Our starting design was a nanobody, modelled against the strands and a neighbouring helix of a ribonuclease HI-related protein from Desulfitobacteriaceae.

The target: MDFEVYTDGSYINGRYSYGYAFIKDEQVVLESKGVGADLEAAKMRNVAGEIAAVQHAVERAKTMGVRICIYHDYSGISEWVNGNWQAKNKFTQAYVSYMRENHDYYELKKVTGHSGNRFNDYVDRLAKEALGIKP

The starting nanobody: QVQLVESGGGLVQAGGSLRLSCAASGSESPLQFAGWYRQAPGKQRELVAAIFSNGFTNYADSVKGRFTLSRDNAKNTVYLQMNSLKPEDTAVYYCNVFERGDYWGQGTQVTVSS

Structure prediction before any mutation:
Amino acid sequence: MDFEVYTDGSYINGRYSYGYAFIKDEQVVLESKGVGADLEAAKMRNVAGEIAAVQHAVERAKTMGVRICIYHDYSGISEWVNGNWQAKNKFTQAYVSYMRENHDYYELKKVTGHSGNRFNDYVDRLAKEALGIKP
Amino acid sequence: QVQLVESGGGLVQAGGSLRLSCAASGSESPLQFAGWYRQAPGKQRELVAAIFSNGFTNYADSVKGRFTLSRDNAKNTVYLQMNSLKPEDTAVYYCNVFERGDYWGQGTQVTVSS
Repeated sequence: MDFEVYTDGSYINGRYSYGYAFIKDEQVVLESKGVGADLEAAKMRNVAGEIAAVQHAVERAKTMGVRICIYHDYSGISEWVNGNWQAKNKFTQAYVSYMRENHDYYELKKVTGHSGNRFNDYVDRLAKEALGIKP
Repeated sequence: QVQLVESGGGLVQAGGSLRLSCAASGSESPLQFAGWYRQAPGKQRELVAAIFSNGFTNYADSVKGRFTLSRDNAKNTVYLQMNSLKPEDTAVYYCNVFERGDYWGQGTQVTVSS
């Protein structure tokens, strides 16, 4: 496992966003944020952002040829991929297909909300900044 | 937009050395990642060497001990020093950088003759 990665999503007024950060030796070494454009995904509010954050992080890991441990705070991230939750819309179905195709690049670990981990707070801020929300 | 100019490729005999350069221009933020990839005819592109903003480096097993990646932040340039070159290092070498998104160079040919 080469990097730890934290992910988060945000939502306001019909728009969703994502943020992620790659961590090495307790330092942020790479980060990204953005706004999602998929209208169907936007119906899932901030969950759409969380899915987008995870998928973008895996794609980044794939490009860099590294394996990542993703810390996420929404059960659906893992439950859809392992089949415990049914993926019912095109956005979640595409997510599941992508994650299964790229399973060699990641492991998923669920974290409890904002339990004092500074990297959870960091990516929460990234996702909000992408929507113009001040911290 | 970030633009990349690769240089330093060419023809070299086995056992020789080459130094690749990747100069980035148009960047408005520090580069978070820079790496060299290579693709030989009929093969998939593979990571050769990468460097992160904190100085962490990652090398493919096939090049460890022979290739060294370095960075000149003043010139916004990344170098790949390739020593003890082998015919199997023959490929097109591509620079990739990450700022706010991915940027790729055009590629530079490296040919190692036996």

Every structure here was predicted, and every verdict on binding was computed from those structures, not measured. Numbering runs sequentially along each chain, without an antibody scheme.

From CDR1, Gln32 lay against target Leu30 and hydrogen-bonded to the backbone of target Glu31, while Phe33 met target Met64. From CDR2, Phe52, Asn54 and Phe56 together covered the target's Phe3, Lys24, Val29 and Met64. Framework Tyr37 hydrogen-bonded to the backbone of target Thr63. In CDR3, Phe98 rested on target Leu30 and Arg60, and Asp102 formed a salt bridge with that arginine.

## Round 1

If we made Phe33Tyr, Ser53Lys and Asp102Lys together, the prediction said, the nanobody would bind far worse. No reliable pose emerged. Lysine in place of Asp102 would face target Arg60 with a like charge, a plausible cause, though the hydroxyl near target Met64 or the lysine near target Val29 could have contributed.

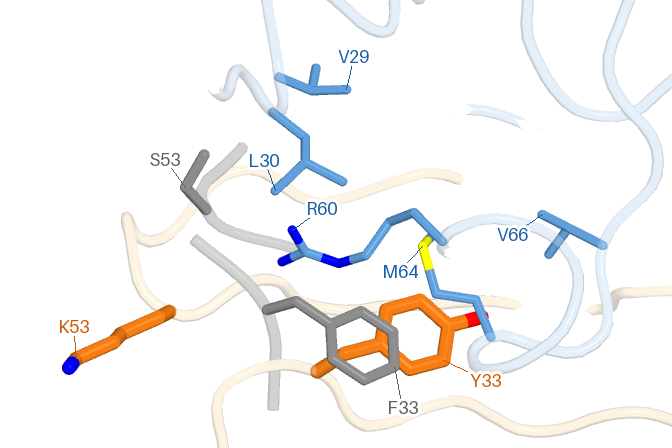
Phe33Tyr and Ser53Lys, with old side chains gray, new ones orange, and target residues including Val29 and Met64 blue. Only one of the repeated predictions is pictured each time, with dashes for its possible hydrogen bonds; only those that persist from model to model count as bonds in the text.

## Round 2

Asn54Asp greatly weakened predicted binding. Aspartate still touched target Val29, as asparagine had, but the pose moved. The two are nearly the same size, so the likely problem was a charge, which prefers water, beside a greasy side chain.

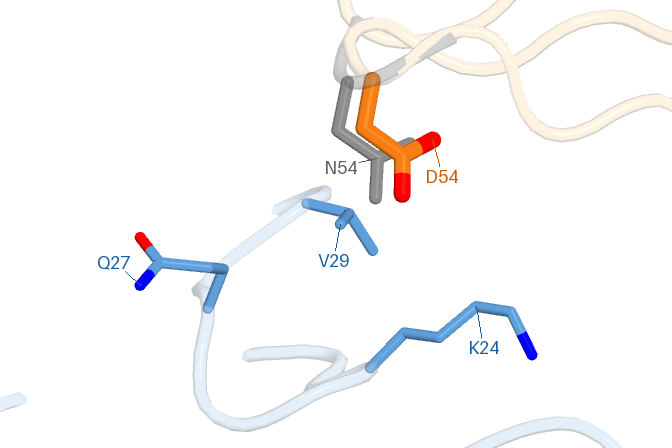
Asn54Asp beside target Lys24, Gln27 and Val29.

## Round 3

After Asn54Tyr, Asn58Ser and Asn96Ile, the nanobody was predicted to bind much more loosely. Asn54 had rested on target Val29, while the other two only grazed target Val66 and Arg60. Tyrosine may have been too bulky, but without a dependable structure the cause stayed open.

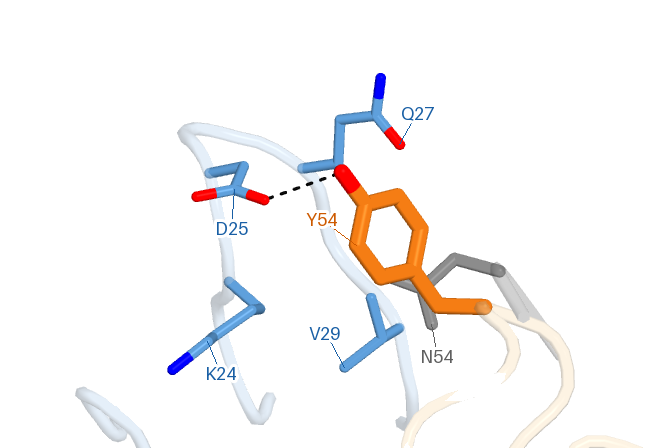
Asn54Tyr with target Lys24, Asp25, Gln27 and Val29.

## Round 4

The predicted effect of Phe98Trp was weaker binding. Tryptophan kept the same partners, target Leu30 and Arg60, so the contacts alone didn't explain the loss. Perhaps the larger ring fitted less neatly between them.

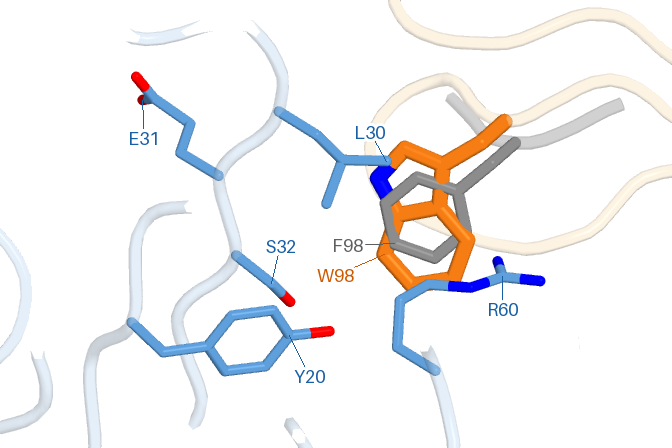
Phe98Trp near target Tyr20, Leu30 and Arg60.

## Round 5

Following Phe52Gln, Phe98Leu and Asp102Arg, predicted binding was sharply reduced, and the nanobody could not be placed with confidence. These swaps took one ring from target Phe3, Val29 and Met64, took another from target Leu30 and Arg60, and reversed the charge facing that arginine. Any of them could have hurt.

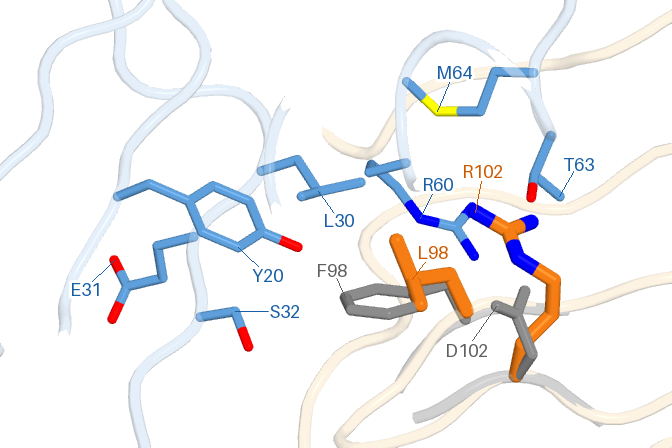
Phe98Leu and Asp102Arg, laid onto the earlier design's pose, near target Leu30 and Arg60.

## Round 6

If Phe33Tyr, Phe98Leu and Asp102Tyr were made, the nanobody was expected to bind far worse. Its pose was uncertain. No charge was reversed this time, but neutral tyrosine could not keep the salt bridge to target Arg60. The altered packing at target Met64 and Leu30 was equally suspect.

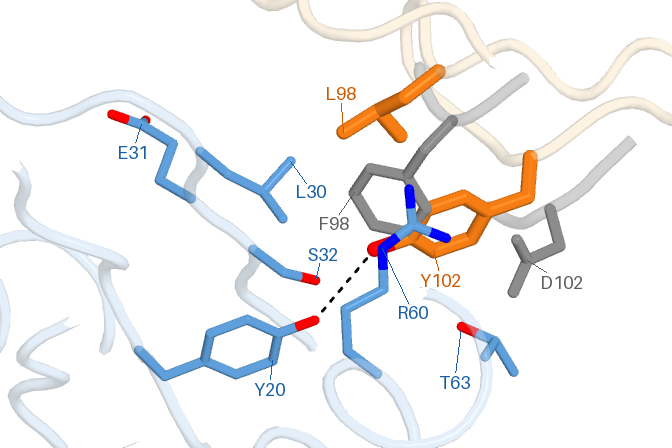
Phe98Leu and Asp102Tyr with target Leu30, Arg60 and Thr63.

## Round 7

Gln32Ile alone severely weakened modelled binding and left no trustworthy pose. Isoleucine could in principle still lean on target Leu30, but its side chain cannot hydrogen-bond to the backbone of target Glu31. That bond probably helped hold the nanobody in place along the strand.

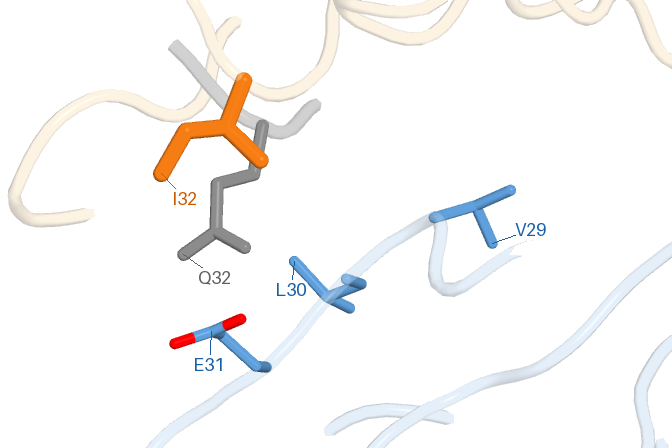
Gln32Ile alongside target Val29, Leu30 and Glu31.

## Round 8

After Phe33Asp, Phe52Tyr and Phe56Tyr, modelled binding was far looser, with no clear placement. The three phenylalanines had covered a largely oily surface around target Phe3, Val29 and Met64. Burying a charge and two hydroxyls there would presumably be costly, though we couldn't separate their effects.

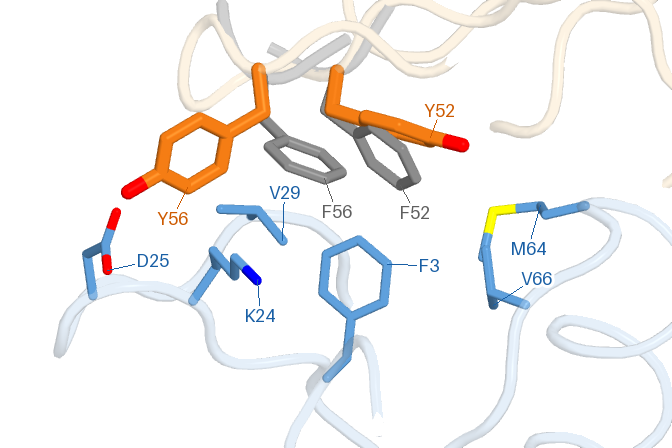
Phe52Tyr and Phe56Tyr, laid onto the earlier design's pose, with target Phe3, Lys24, Val29 and Met64.

## Round 9

The expected effect of Phe56Ala was much weaker binding. The ring had lain against target Phe3 and Lys24, whereas alanine made no consistent contact. A lone methyl group was apparently too short to reach them.

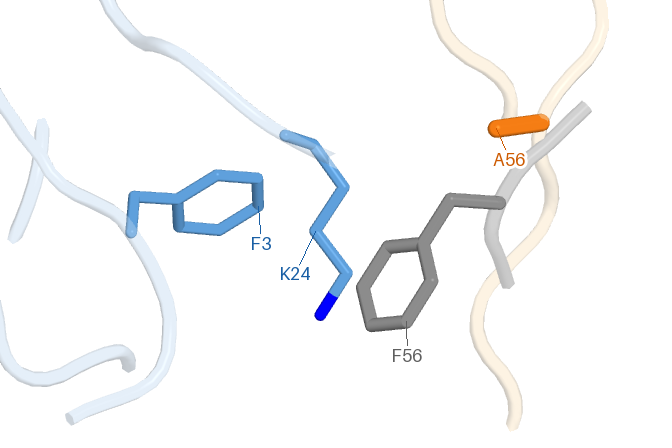
Phe56Ala with target Phe3 and Lys24.

## Round 10

Following Phe98Asp, computed binding fell steeply, and the pose became unreliable. You might expect an acid to suit target Arg60. But the ring had packed against both that arginine and target Leu30, and a short, charged side chain seemingly couldn't replace that surface.

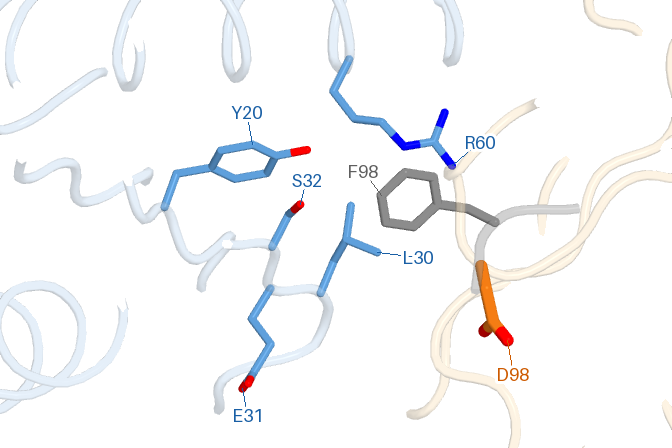
Phe98Asp near target Tyr20, Leu30 and Arg60.

## Round 11

If we made Phe33Trp, the nanobody was predicted to bind worse. Tryptophan kept the contact with target Met64, but binder Asn54 lost its packing on target Val29. The extra bulk may have nudged the neighbouring loop away.

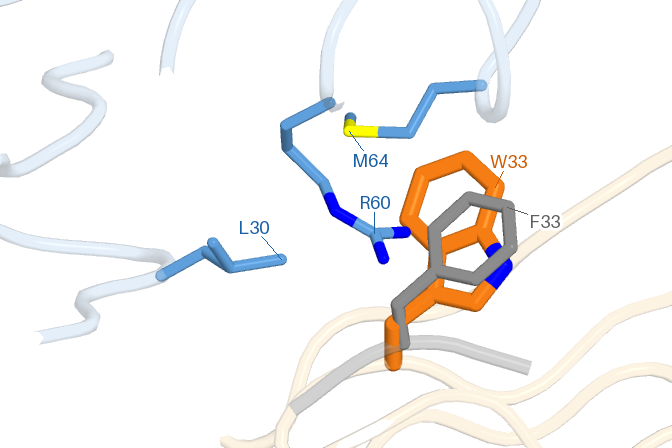
Phe33Trp with target Leu30, Arg60 and Met64.

## Round 12

Leu31Ile, Asn54Thr and Phe56Leu together improved predicted binding. Binder position 31 had no stable contact before or after. Thr54 stayed on target Val29, and Leu56 on target Phe3 and Lys24. Elsewhere, binder Gln32 gained packing against target Glu31, and binder Phe52 against target Leu30.

Threonine's methyl group may have suited the valine, and leucine may have kept the reach alanine lacked while letting the loops settle closer. No swap could be credited alone, and all three were carried forward as the best design so far.

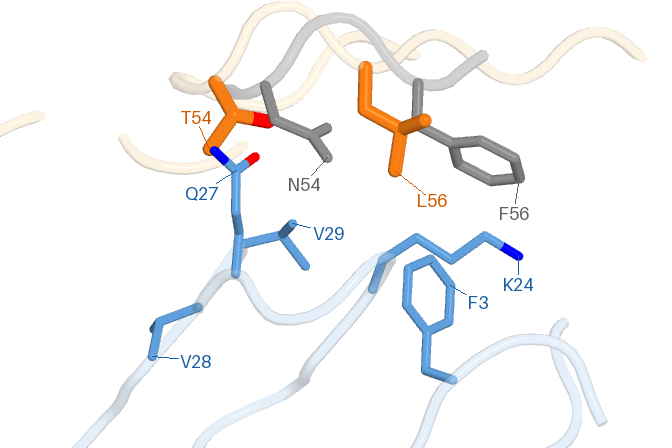
Phe56Leu and Asn54Thr with target Phe3, Lys24 and Val29.

## Round 13

After Phe52Leu was added to that design, it was expected to bind much more loosely, and no convincing pose remained. The ring had spanned target Phe3, Val29, Leu30 and Met64. Leucine is hydrophobic too, so this position seemed to need phenylalanine's broad, flat shape as well.

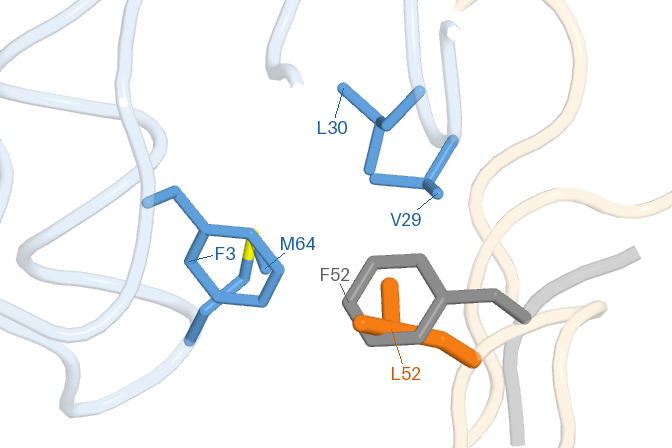
Phe52Leu among target Phe3, Val29, Leu30 and Met64.

## Round 14

The predicted effect of Asn58Met was stronger binding. Asparagine had only brushed target Val66, but methionine settled against both that valine and target Phe3. Its long, flexible, nonpolar side chain probably extended the hydrophobic interface. Although binder Gln32 lost its packing on target Glu31, this became the best design so far.

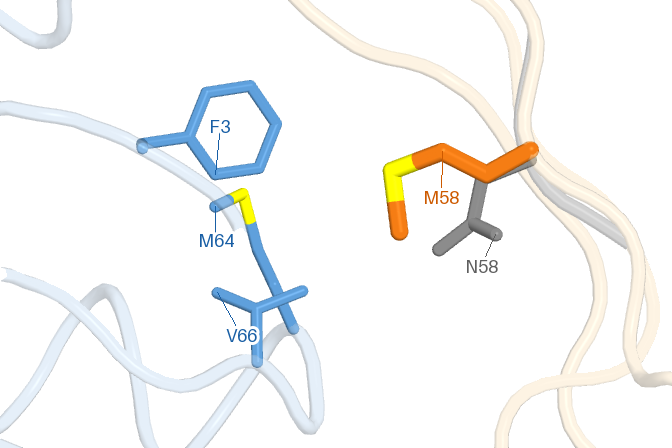
Asn58Met with target Phe3, Met64 and Val66.

## Round 15

Following Phe52Leu, Leu56Arg and Asn96Met, predicted binding was reduced relative to that new design. Leu52 kept target Phe3 and Val29 but traded target Leu30 and Met64 for Lys24. Arg56 formed a salt bridge with target Asp25, yet sat near the positive target Lys24. Position 96 went from skimming target Arg60 to skimming target Met64.

Elsewhere, binder Tyr37 left target Thr63 to hydrogen-bond with the backbone of target Met64, binder Ser53 bonded to the backbone of target Val29, and binder Met58 exchanged target Val66 for Asp2. The new polar contacts apparently didn't repay the lost packing.

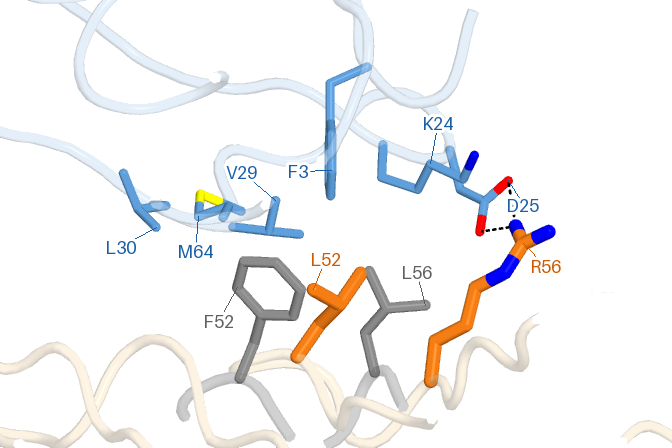
Phe52Leu and Leu56Arg with target Phe3, Lys24, Asp25 and Val29.

## Round 16

If Thr54Met, Met58Asp and Phe98Asp were made, binding was expected to be far worse. The pose was unresolved. Two acids replaced hydrophobic side chains, one that had touched target Phe3 and Val66, the other target Leu30 and Arg60. Phe98Asp had been damaging alone and may have sufficed, so we learned little about methionine beside target Val29.

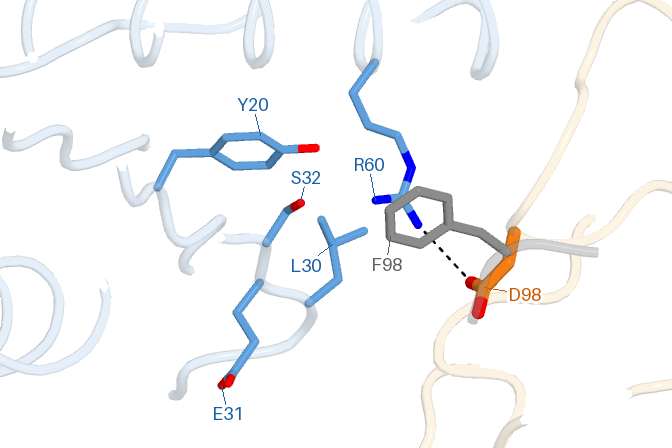
Phe98Asp with target Leu30, Glu31 and Arg60.

## Round 17

Arg100Thr had essentially no effect on predicted binding and wasn't kept. Neither side chain made lasting contact with the target, which probably explained why removing a charge in CDR3 mattered so little.

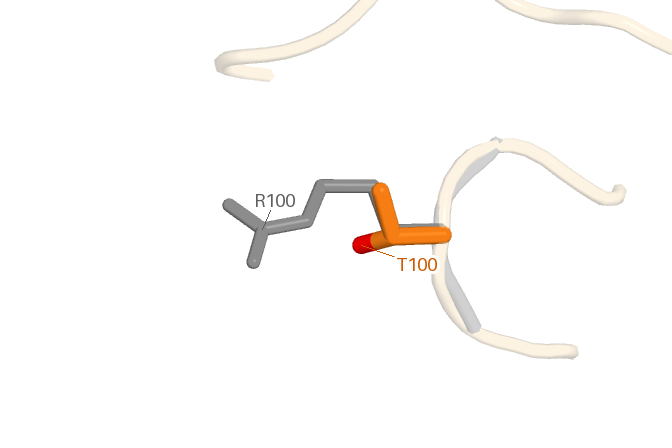
Arg100Thr, with no target residue close enough to draw.

## Round 18

After Ser29Tyr, the nanobody was predicted to bind about as before. Neither residue consistently reached the target. Binder Met58 lost its packing on target Val66 at no evident cost, and the swap was left behind.

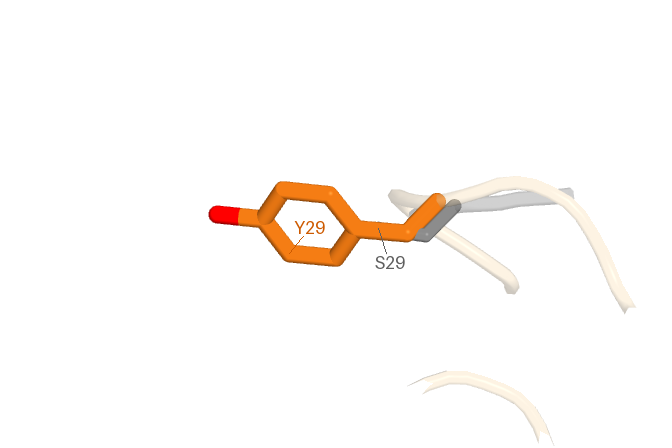
Ser29Tyr, with no target residue near enough to show.

## What the predictions favored

The best design overall came from round 14. It carried Leu31Ile, Asn54Thr, Phe56Leu and Asn58Met, had a confidently modelled interface, and was predicted to bind far better than the start.

The final nanobody: QVQLVESGGGLVQAGGSLRLSCAASGSESPIQFAGWYRQAPGKQRELVAAIFSTGLTMYADSVKGRFTLSRDNAKNTVYLQMNSLKPEDTAVYYCNVFERGDYWGQGTQVTVSS

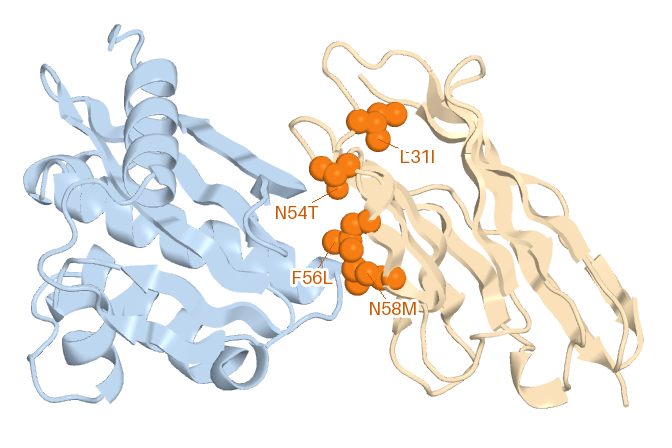
The final complex, with the target pale blue, the binder pale orange, and side chains that differ from the start as orange spheres.

The predictions favored a closely fitted hydrophobic centre: binder Phe52 across target Phe3, Val29, Leu30 and Met64, binder Phe33 on target Met64, and binder Phe98 on target Leu30 and Arg60. Beside it, they favored methionine at 58 and, as part of a group, small neutral threonine at 54 and leucine at 56. Binder Gln32 and Tyr37 supplied hydrogen bonds to the target's backbone, and binder Asp102 paired with target Arg60, though of these only Gln32 was tested alone.

By these predictions, a binder should keep those polar anchors and avoid acids at 54 or 98, tryptophan at 33 or 98, and side chains too small for their place, such as leucine at 52 or alanine at 56.